The target is a DUF5340 domain-containing protein from Acaryochloridaceae.

Target sequence: MGIVPLPSHVHYKVLLQILERQTLPSLNPMSGEYAQAQQVVVSLRKALAHQKNLEDQCHRLERRVEHRWFLNDAPTPEQPN

Starting nanobody, numbered sequentially: QVQLVESGGGLVQAGGSLRLSCAASGYTSSIYYMGWYRQAPGKERELVAGISLGVGIIYYADSVKGRFTISRDNAKNTVYLQMNSLKPEDTAVYYCAADDWDVPSEDYWGQGTQVTVSS

Folding the sequences together gives this model.
């Protein structure tokens, strides 16, 4: 049965931490840029929740989830040895 | 390292109110997000409301805007969900969740509290 590759939860959390702790504090809270950055945060939180639901579905179907750090981290031929 | 305990669920008639609490304990100094999720039988778990603890950004699902209010007691590491104007479709198990910067690979969840809204 094939592997289901998905982004790491850490990638979501790092993006969120940068936005919440660095990006938003650097912006004027009354600005349009601040409002747009808040929308990015909300969208990432929703996306992570959807990915966790997908992972639960994969586990119920007995499919293995593999969290990936890089897009091209699988060019090495698979060798089940 | 972090434990989350929900409380405040129960049975209520439509139009009523409940207040949920989620207390965080353990190594809480690195918690940067707490949120409420819910799951009804046969449905996917959905984000209900969340709060980013650094800058205090609050967000709500469209289905609860204007009816639910999330708040935080910074001194007690506790997050509340005030649920007003409850509807039967709000019936679900409500879960508290938290993100930890120091251990970003871990998802912290409470065990859930049942909310049942009758007609």

All structures here are computed, and so is every verdict on whether a mutation strengthens, weakens or maintains binding.

## Mutant 1: D99E

Should D99E go into the affinity-maturation round?

Result: Yes, it is predicted to boost binding, and it becomes the parent sequence.

Asp99 in CDR3 forms salt bridges with the target's Lys13 and Arg45. The longer glutamate keeps the Arg45 bridge and still rests against Lys13. The pose shifts, and framework Glu44 gains a salt bridge to target Arg60, so the benefit may come from how the whole nanobody sits.

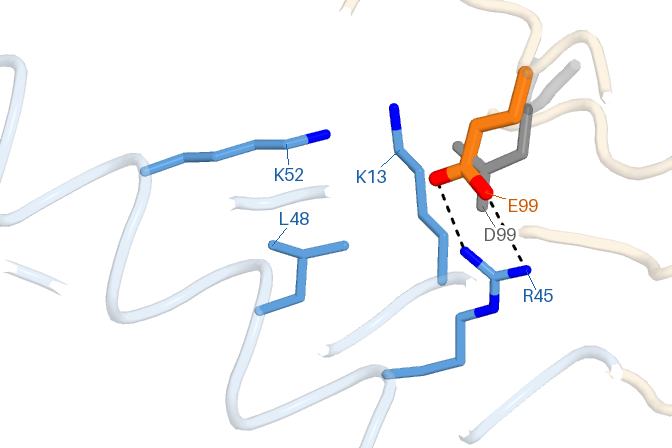
D99E near target Lys13 and Arg45, with the old side chain in gray, the new one in orange and target residues in blue. Throughout, dashed lines are the polar contacts of just the one model drawn; the description keeps to bonds found in a majority of the models.

## Mutant 2: D107V

Is D107V predicted to bind the target more strongly?

Result: No, it appears to bind far more weakly.

Asp107 in CDR3 pairs with the target's Lys13 and Lys52. Valine has no charge to offer them, and the mutant cannot be placed reliably on the target. Those salt bridges probably anchor the loop.

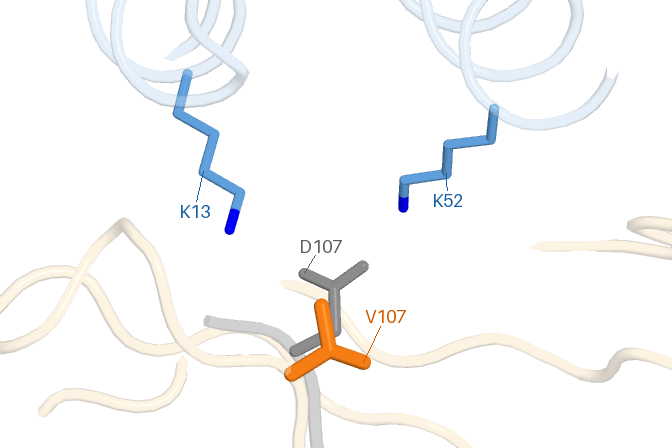
D107V with target Lys13 and Lys52.

## Mutant 3: W101L/P104W/D107K

Would ordering W101L/P104W/D107K give me a better binder than I have now?

Result: No, a much worse one is predicted.

In the parent's CDR3, Trp101 lies against target Gln17 and Arg21, and Pro104 against Val10. No dependable binding mode emerges for the mutant. Putting Lys107 beside two target lysines is a likely problem, though the other mutations could contribute.

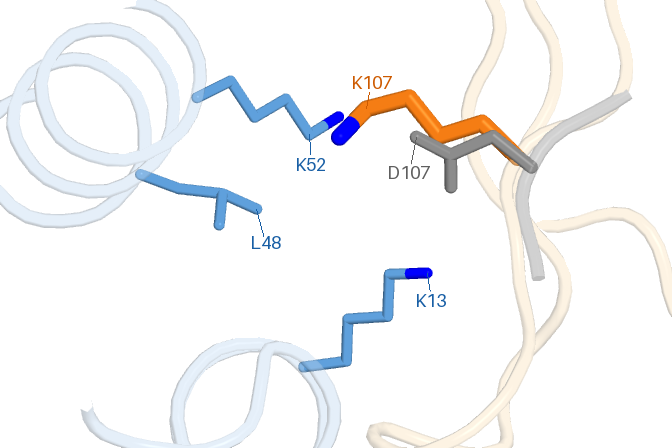
D107K, overlaid on the parent's pose, with target Lys13 and Lys52.

## Mutant 4: Y33F/E99D/W101G

Does Y33F/E99D/W101G sacrifice binding strength?

Result: Yes, predicted strength drops.

Phe33 in CDR1 keeps the tyrosine's contact with target Arg45, and Asp99 regains its bridge to Lys13. Gly101 only grazes Gln17, where tryptophan covered both Gln17 and Arg21. Losing that ring and undoing D99E are both plausible costs.

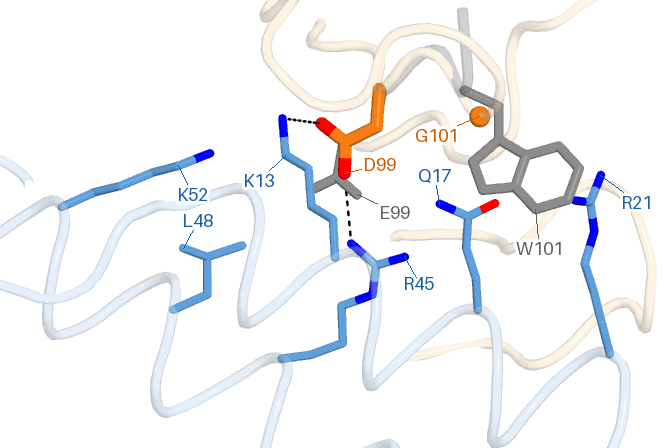
E99D and W101G with target Lys13, Gln17, Arg21 and Arg45.

## Mutant 5: S52Y

Should S52Y go into the affinity-maturation round?

Result: No, it is expected to undermine binding.

Ser52 in CDR2 hydrogen-bonds to the target's Glu20. Tyrosine instead leans on Glu20 and Val41 and hydrogen-bonds to Arg45, while framework Glu44 loses touch with target Gln57. Despite its new contacts, the ring may be too bulky here.

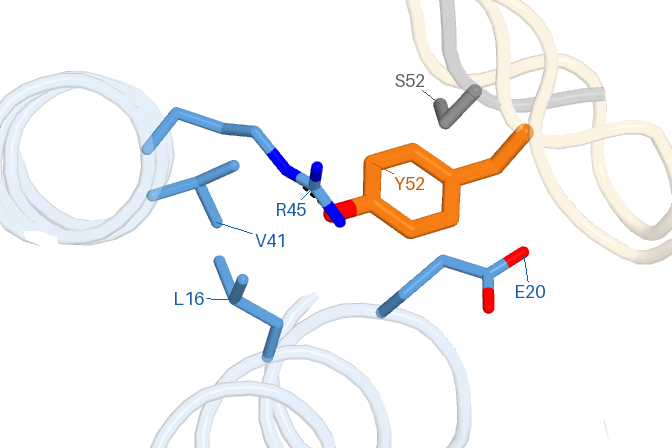
S52Y with target Glu20, Val41 and Arg45.

## Mutant 6: S52G/E99G/S105D

Is S52G/E99G/S105D predicted to bind more strongly?

Result: No, it appears far weaker.

The glycines remove the side chains that bond to target Glu20 and Arg45, while Asp105 replaces a CDR3 serine that only brushes Val10. The mutant's placement is too uncertain to interpret, but giving up polar contacts in both loops could explain the loss.

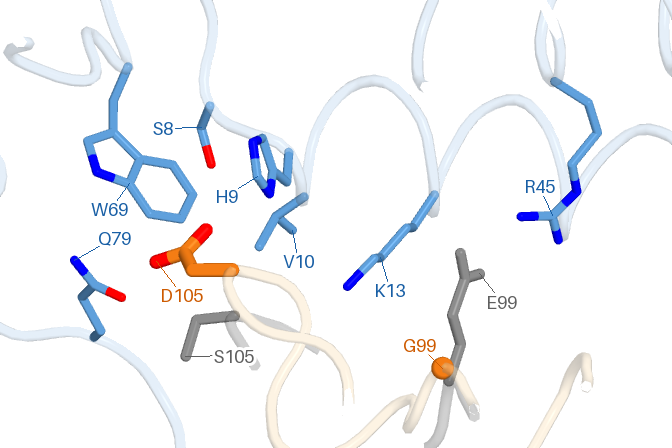
E99G and S105D, overlaid on the parent's pose, near target Val10, Lys13 and Arg45.

## Mutant 7: S52T

Would ordering S52T give me a better binder?

Result: No, the prediction is for an equivalent one.

Threonine stays against target Glu20 but loses serine's hydrogen bond, and nearby binder residues trade a few contacts. Taken with S52Y, this suggests that staying small matters more at position 52 than the bond itself.

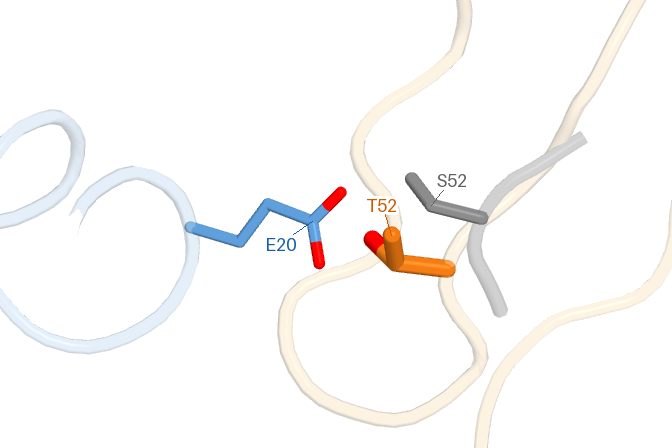
S52T beside target Glu20.

## Mutant 8: I57F

Does I57F sacrifice binding strength?

Result: No, computed strength is preserved.

Ile57 in CDR2 sits on the target's Leu24, Gln38 and Val41. Phenylalanine keeps the latter two and exchanges Leu24 for Val42. This largely hydrophobic patch seems to accept either shape, and the parent keeps isoleucine.

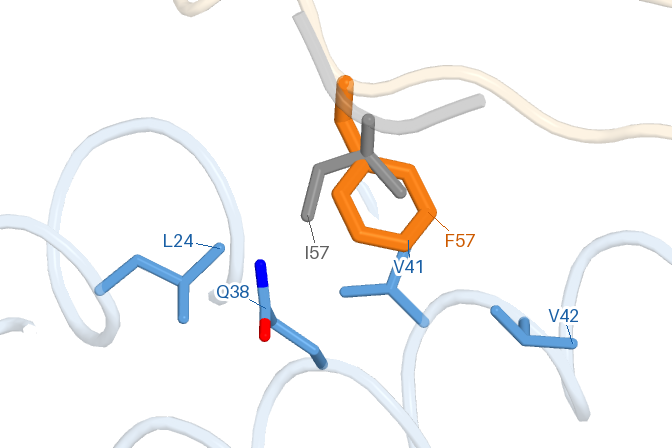
I57F with target Leu24, Gln38, Val41 and Val42.

## Mutant 9: V55T

Should V55T go into the affinity-maturation round?

Result: Yes, predicted binding improves, and V55T joins D99E in the parent sequence.

Val55 in CDR2 only skims target Glu20, Leu24 and Tyr34. Threonine is nearly the same shape, but it settles against Glu20 and donates a hydrogen bond from its hydroxyl. That probably drives the gain, perhaps helped by a new contact between binder Trp101 and target Lys13.

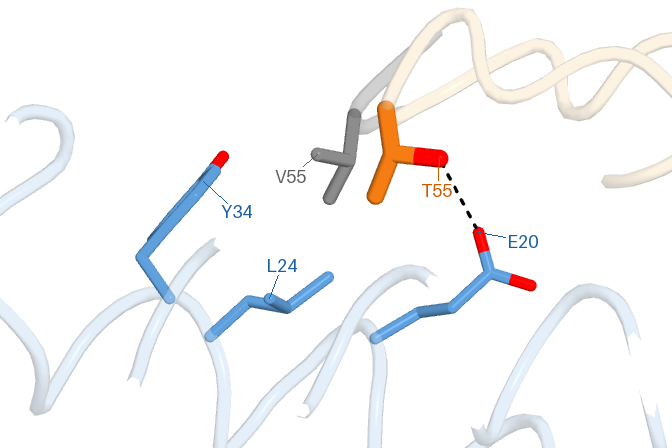
V55T with target Glu20, Leu24 and Tyr34.

## Mutant 10: T55N

Is T55N predicted to bind more strongly?

Result: No, it appears to bind more weakly.

Asparagine can also donate hydrogen bonds, yet it loses the one to target Glu20 and makes only glancing contact with Glu20 and Leu24. Polarity alone seems insufficient without threonine's geometry.

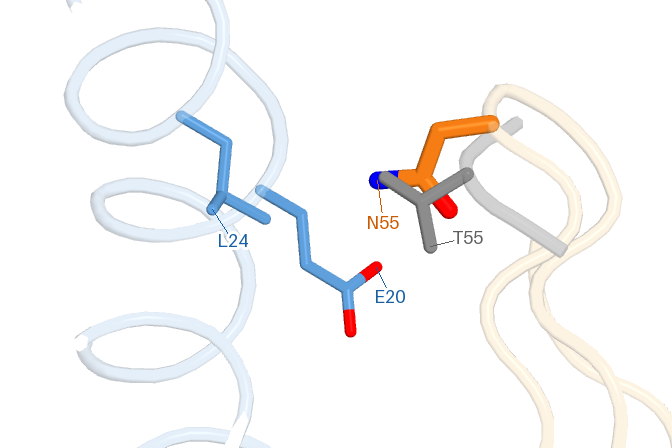
T55N with target Glu20 and Leu24.

## Mutant 11: W101Q

Would ordering W101Q give me a better binder?

Result: No, it is modelled as a worse one.

Trp101 now spreads across the target's Lys13, Val14 and Gln17. Glutamine trades all of this for a hydrogen bond to Arg21, which apparently cannot make up for the broad surface the ring covered.

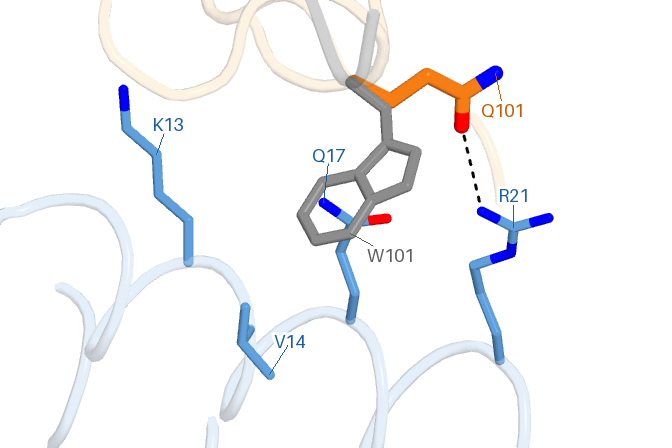
W101Q with target Lys13, Val14, Gln17 and Arg21.

## Mutant 12: S52D/E99D/W101G

Does S52D/E99D/W101G sacrifice binding strength?

Result: Yes, predicted strength falls sharply.

Asp52 forms a salt bridge with target Arg21, but it also puts a negative charge beside Glu20, where serine made a hydrogen bond. Asp99 bridges Lys13 again, Gly101 gives up the tryptophan's contacts, and the pose shifts. Mutant 4 shares those two mutations and suffers less, which hints at repulsion from Glu20, although its parent and position 33 also differ.

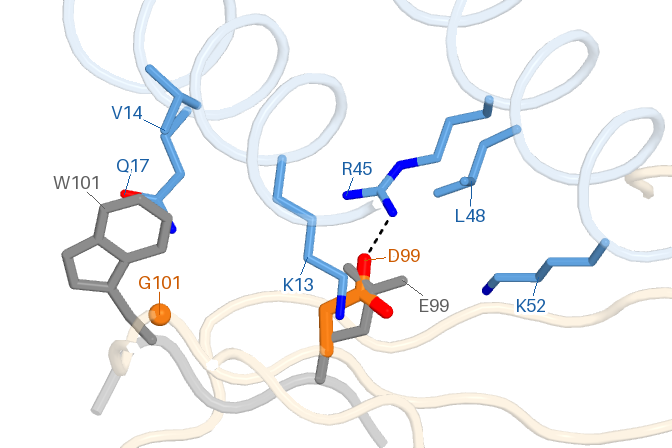
E99D and W101G with target Lys13, Val14, Gln17 and Arg45.

## Mutant 13: Y32S/Y33H/Y59N

Should Y32S/Y33H/Y59N go into the affinity-maturation round?

Result: It is optional, as predicted binding is about the same. The parent stays as it is.

In CDR1, Ser32 loses most of the tyrosine's contact with target Gln17, while His33 still meets Arg45. In CDR2, Asn59 touches target Lys46 as Tyr59 did. None of these tyrosines appears essential.

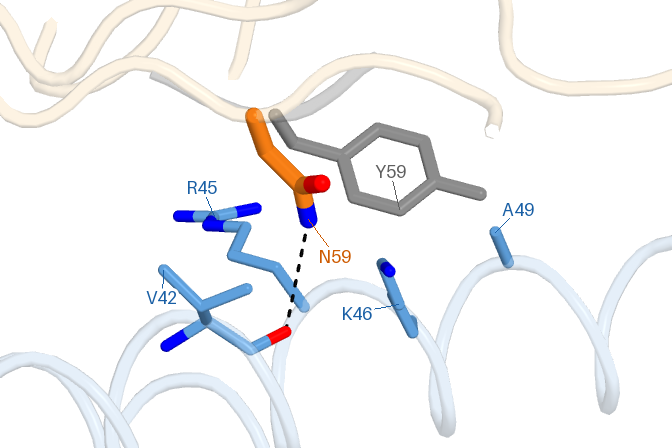
Y59N near target Arg45 and Lys46.

## Mutant 14: T55N/I57H/W101V

Is T55N/I57H/W101V predicted to bind more strongly?

Result: No, it appears much weaker.

The model finds no convincing way to seat this mutant. T55N is already unfavorable alone. Histidine also brings polarity to where Ile57 met target Gln38 and Val41, and valine is much smaller than Trp101, so several losses may add up.

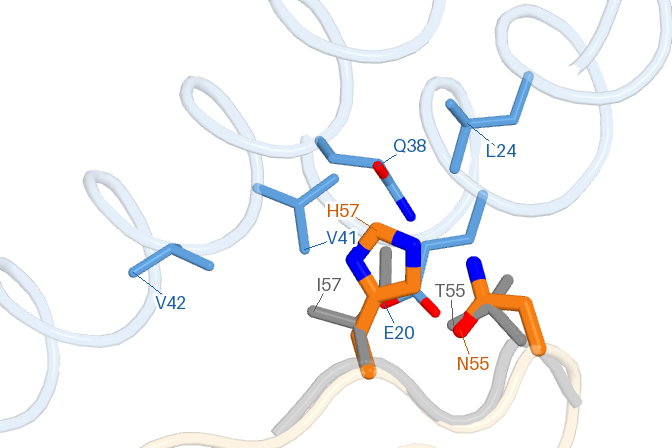
I57H and T55N, overlaid on the parent's pose, with target Glu20, Gln38 and Val41.

## Mutant 15: I58M/Y59V/P104F

Would ordering I58M/Y59V/P104F give me a better binder?

Result: Yes, a better one is predicted, and all three mutations enter the parent sequence.

Met58 in CDR2, like the isoleucine before it, hardly reaches target Val42. Val59 keeps the contact with Lys46 and adds Arg45. Phe104 retains proline's Val10 contact and backbone hydrogen bond to Lys13, and extends over Lys13, Val14 and Gln17, while binder Trp101 gives up Lys13 and Val14. The new ring is a tempting explanation, but none of these mutations is tested alone.

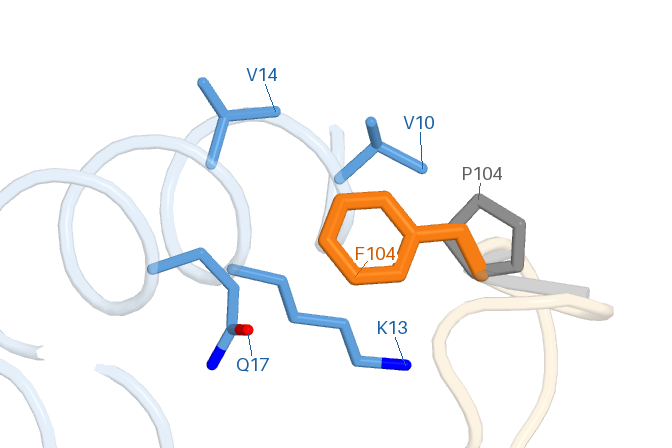
P104F with target Val10, Lys13, Val14 and Gln17.

## Mutant 16: F104Y

Does F104Y sacrifice binding strength?

Result: No, strength is expected to hold, and the parent keeps phenylalanine.

Of the contacts Phe104 makes, tyrosine retains only target Val10, losing even the backbone hydrogen bond to Lys13. The contacts do not explain why this costs so little.

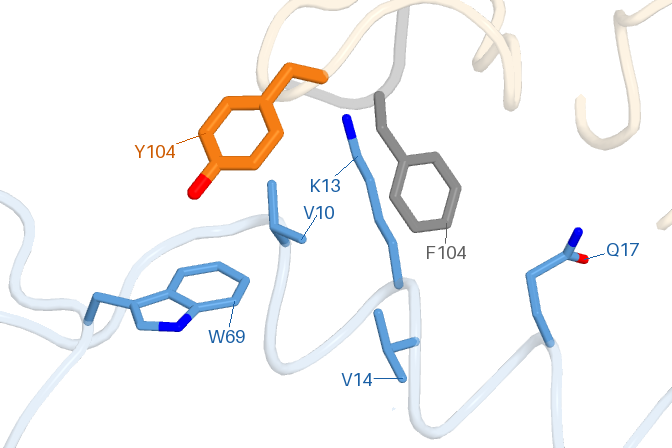
F104Y with target Val10, Lys13, Val14 and Gln17.

## Mutant 17: V59Y/E99D/F104L

Should V59Y/E99D/F104L go into the affinity-maturation round?

Result: No, it is predicted to undermine binding badly.

Tyr59 leaves target Lys46 for Val41 and Val42, stays on Arg45 and hydrogen-bonds to Glu20, while binder Thr55 loses its own bond to Glu20. Asp99 bridges Lys13 again, and Leu104 falls short of Val14 and Gln17. Framework Tyr37 also loses a hydrogen bond to target Lys52. These losses may outweigh the new contacts, but no single mutation can be blamed.

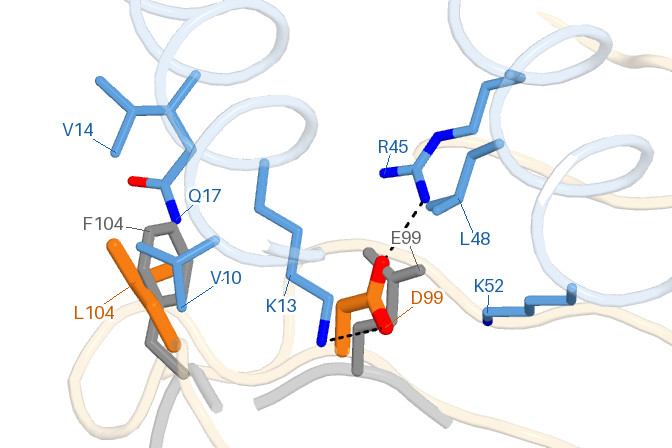
F104L and E99D with target Val10, Lys13, Val14, Gln17 and Arg45.

## Mutant 18: T55V/I57M/S105R

Is T55V/I57M/S105R predicted to bind more strongly?

Result: No, it appears weaker.

Val55 touches target Glu20 but cannot hydrogen-bond to it. Met57 keeps isoleucine's contacts with Gln38 and Val41, and Arg105 reaches Val10 and Trp69, where serine made little contact. The missing Thr55 hydroxyl is the likeliest cost, consistent with mutant 9.

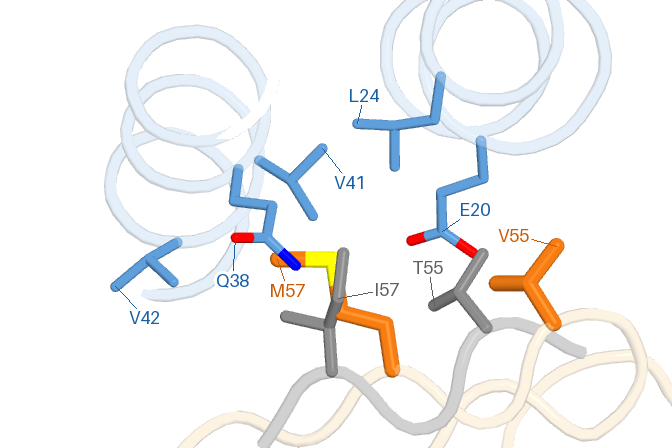
I57M and T55V with target Glu20, Gln38 and Val41.

## What this target wants

The best design is mutant 15, which carries V55T/I58M/Y59V/D99E/P104F. It has a confidently modelled interface and is predicted to bind far better than the starting nanobody.

Final sequence: QVQLVESGGGLVQAGGSLRLSCAASGYTSSIYYMGWYRQAPGKERELVAGISLGTGIMVYADSVKGRFTISRDNAKNTVYLQMNSLKPEDTAVYYCAAEDWDVFSEDYWGQGTQVTVSS

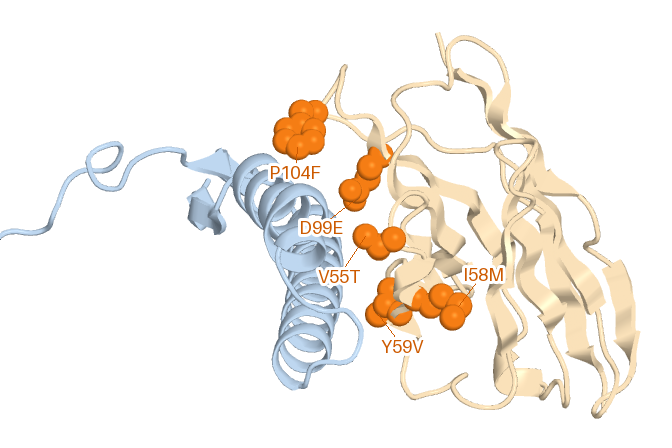
The final complex, with the target in pale blue, the binder in pale orange and side chains that differ from the start as orange spheres.

In CDR3, the predictions favor acidic residues facing the target's basic ones: Asp107 against Lys13 and Lys52, and glutamate rather than aspartate at 99 against Arg45. They also favor tryptophan at 101 and an aromatic ring at 104, along the target helix that runs from Val10 to Gln17.

In CDR2, they favor small hydroxyl side chains near target Glu20, with threonine at 55 and serine or threonine at 52. Position 57 suits a hydrophobic residue against target Gln38 and Val41, while 59 and the CDR1 tyrosines look more tolerant. The framework contributes too, with binder Tyr37, Glu44 and Asp62 meeting target Lys52, Arg60 and Lys46 respectively, though these positions are never mutated.

The predictions argue against removing or reversing the charge at 107, shrinking Trp101, replacing Thr55 with valine or asparagine, and putting bulk, or probably a negative charge, at 52.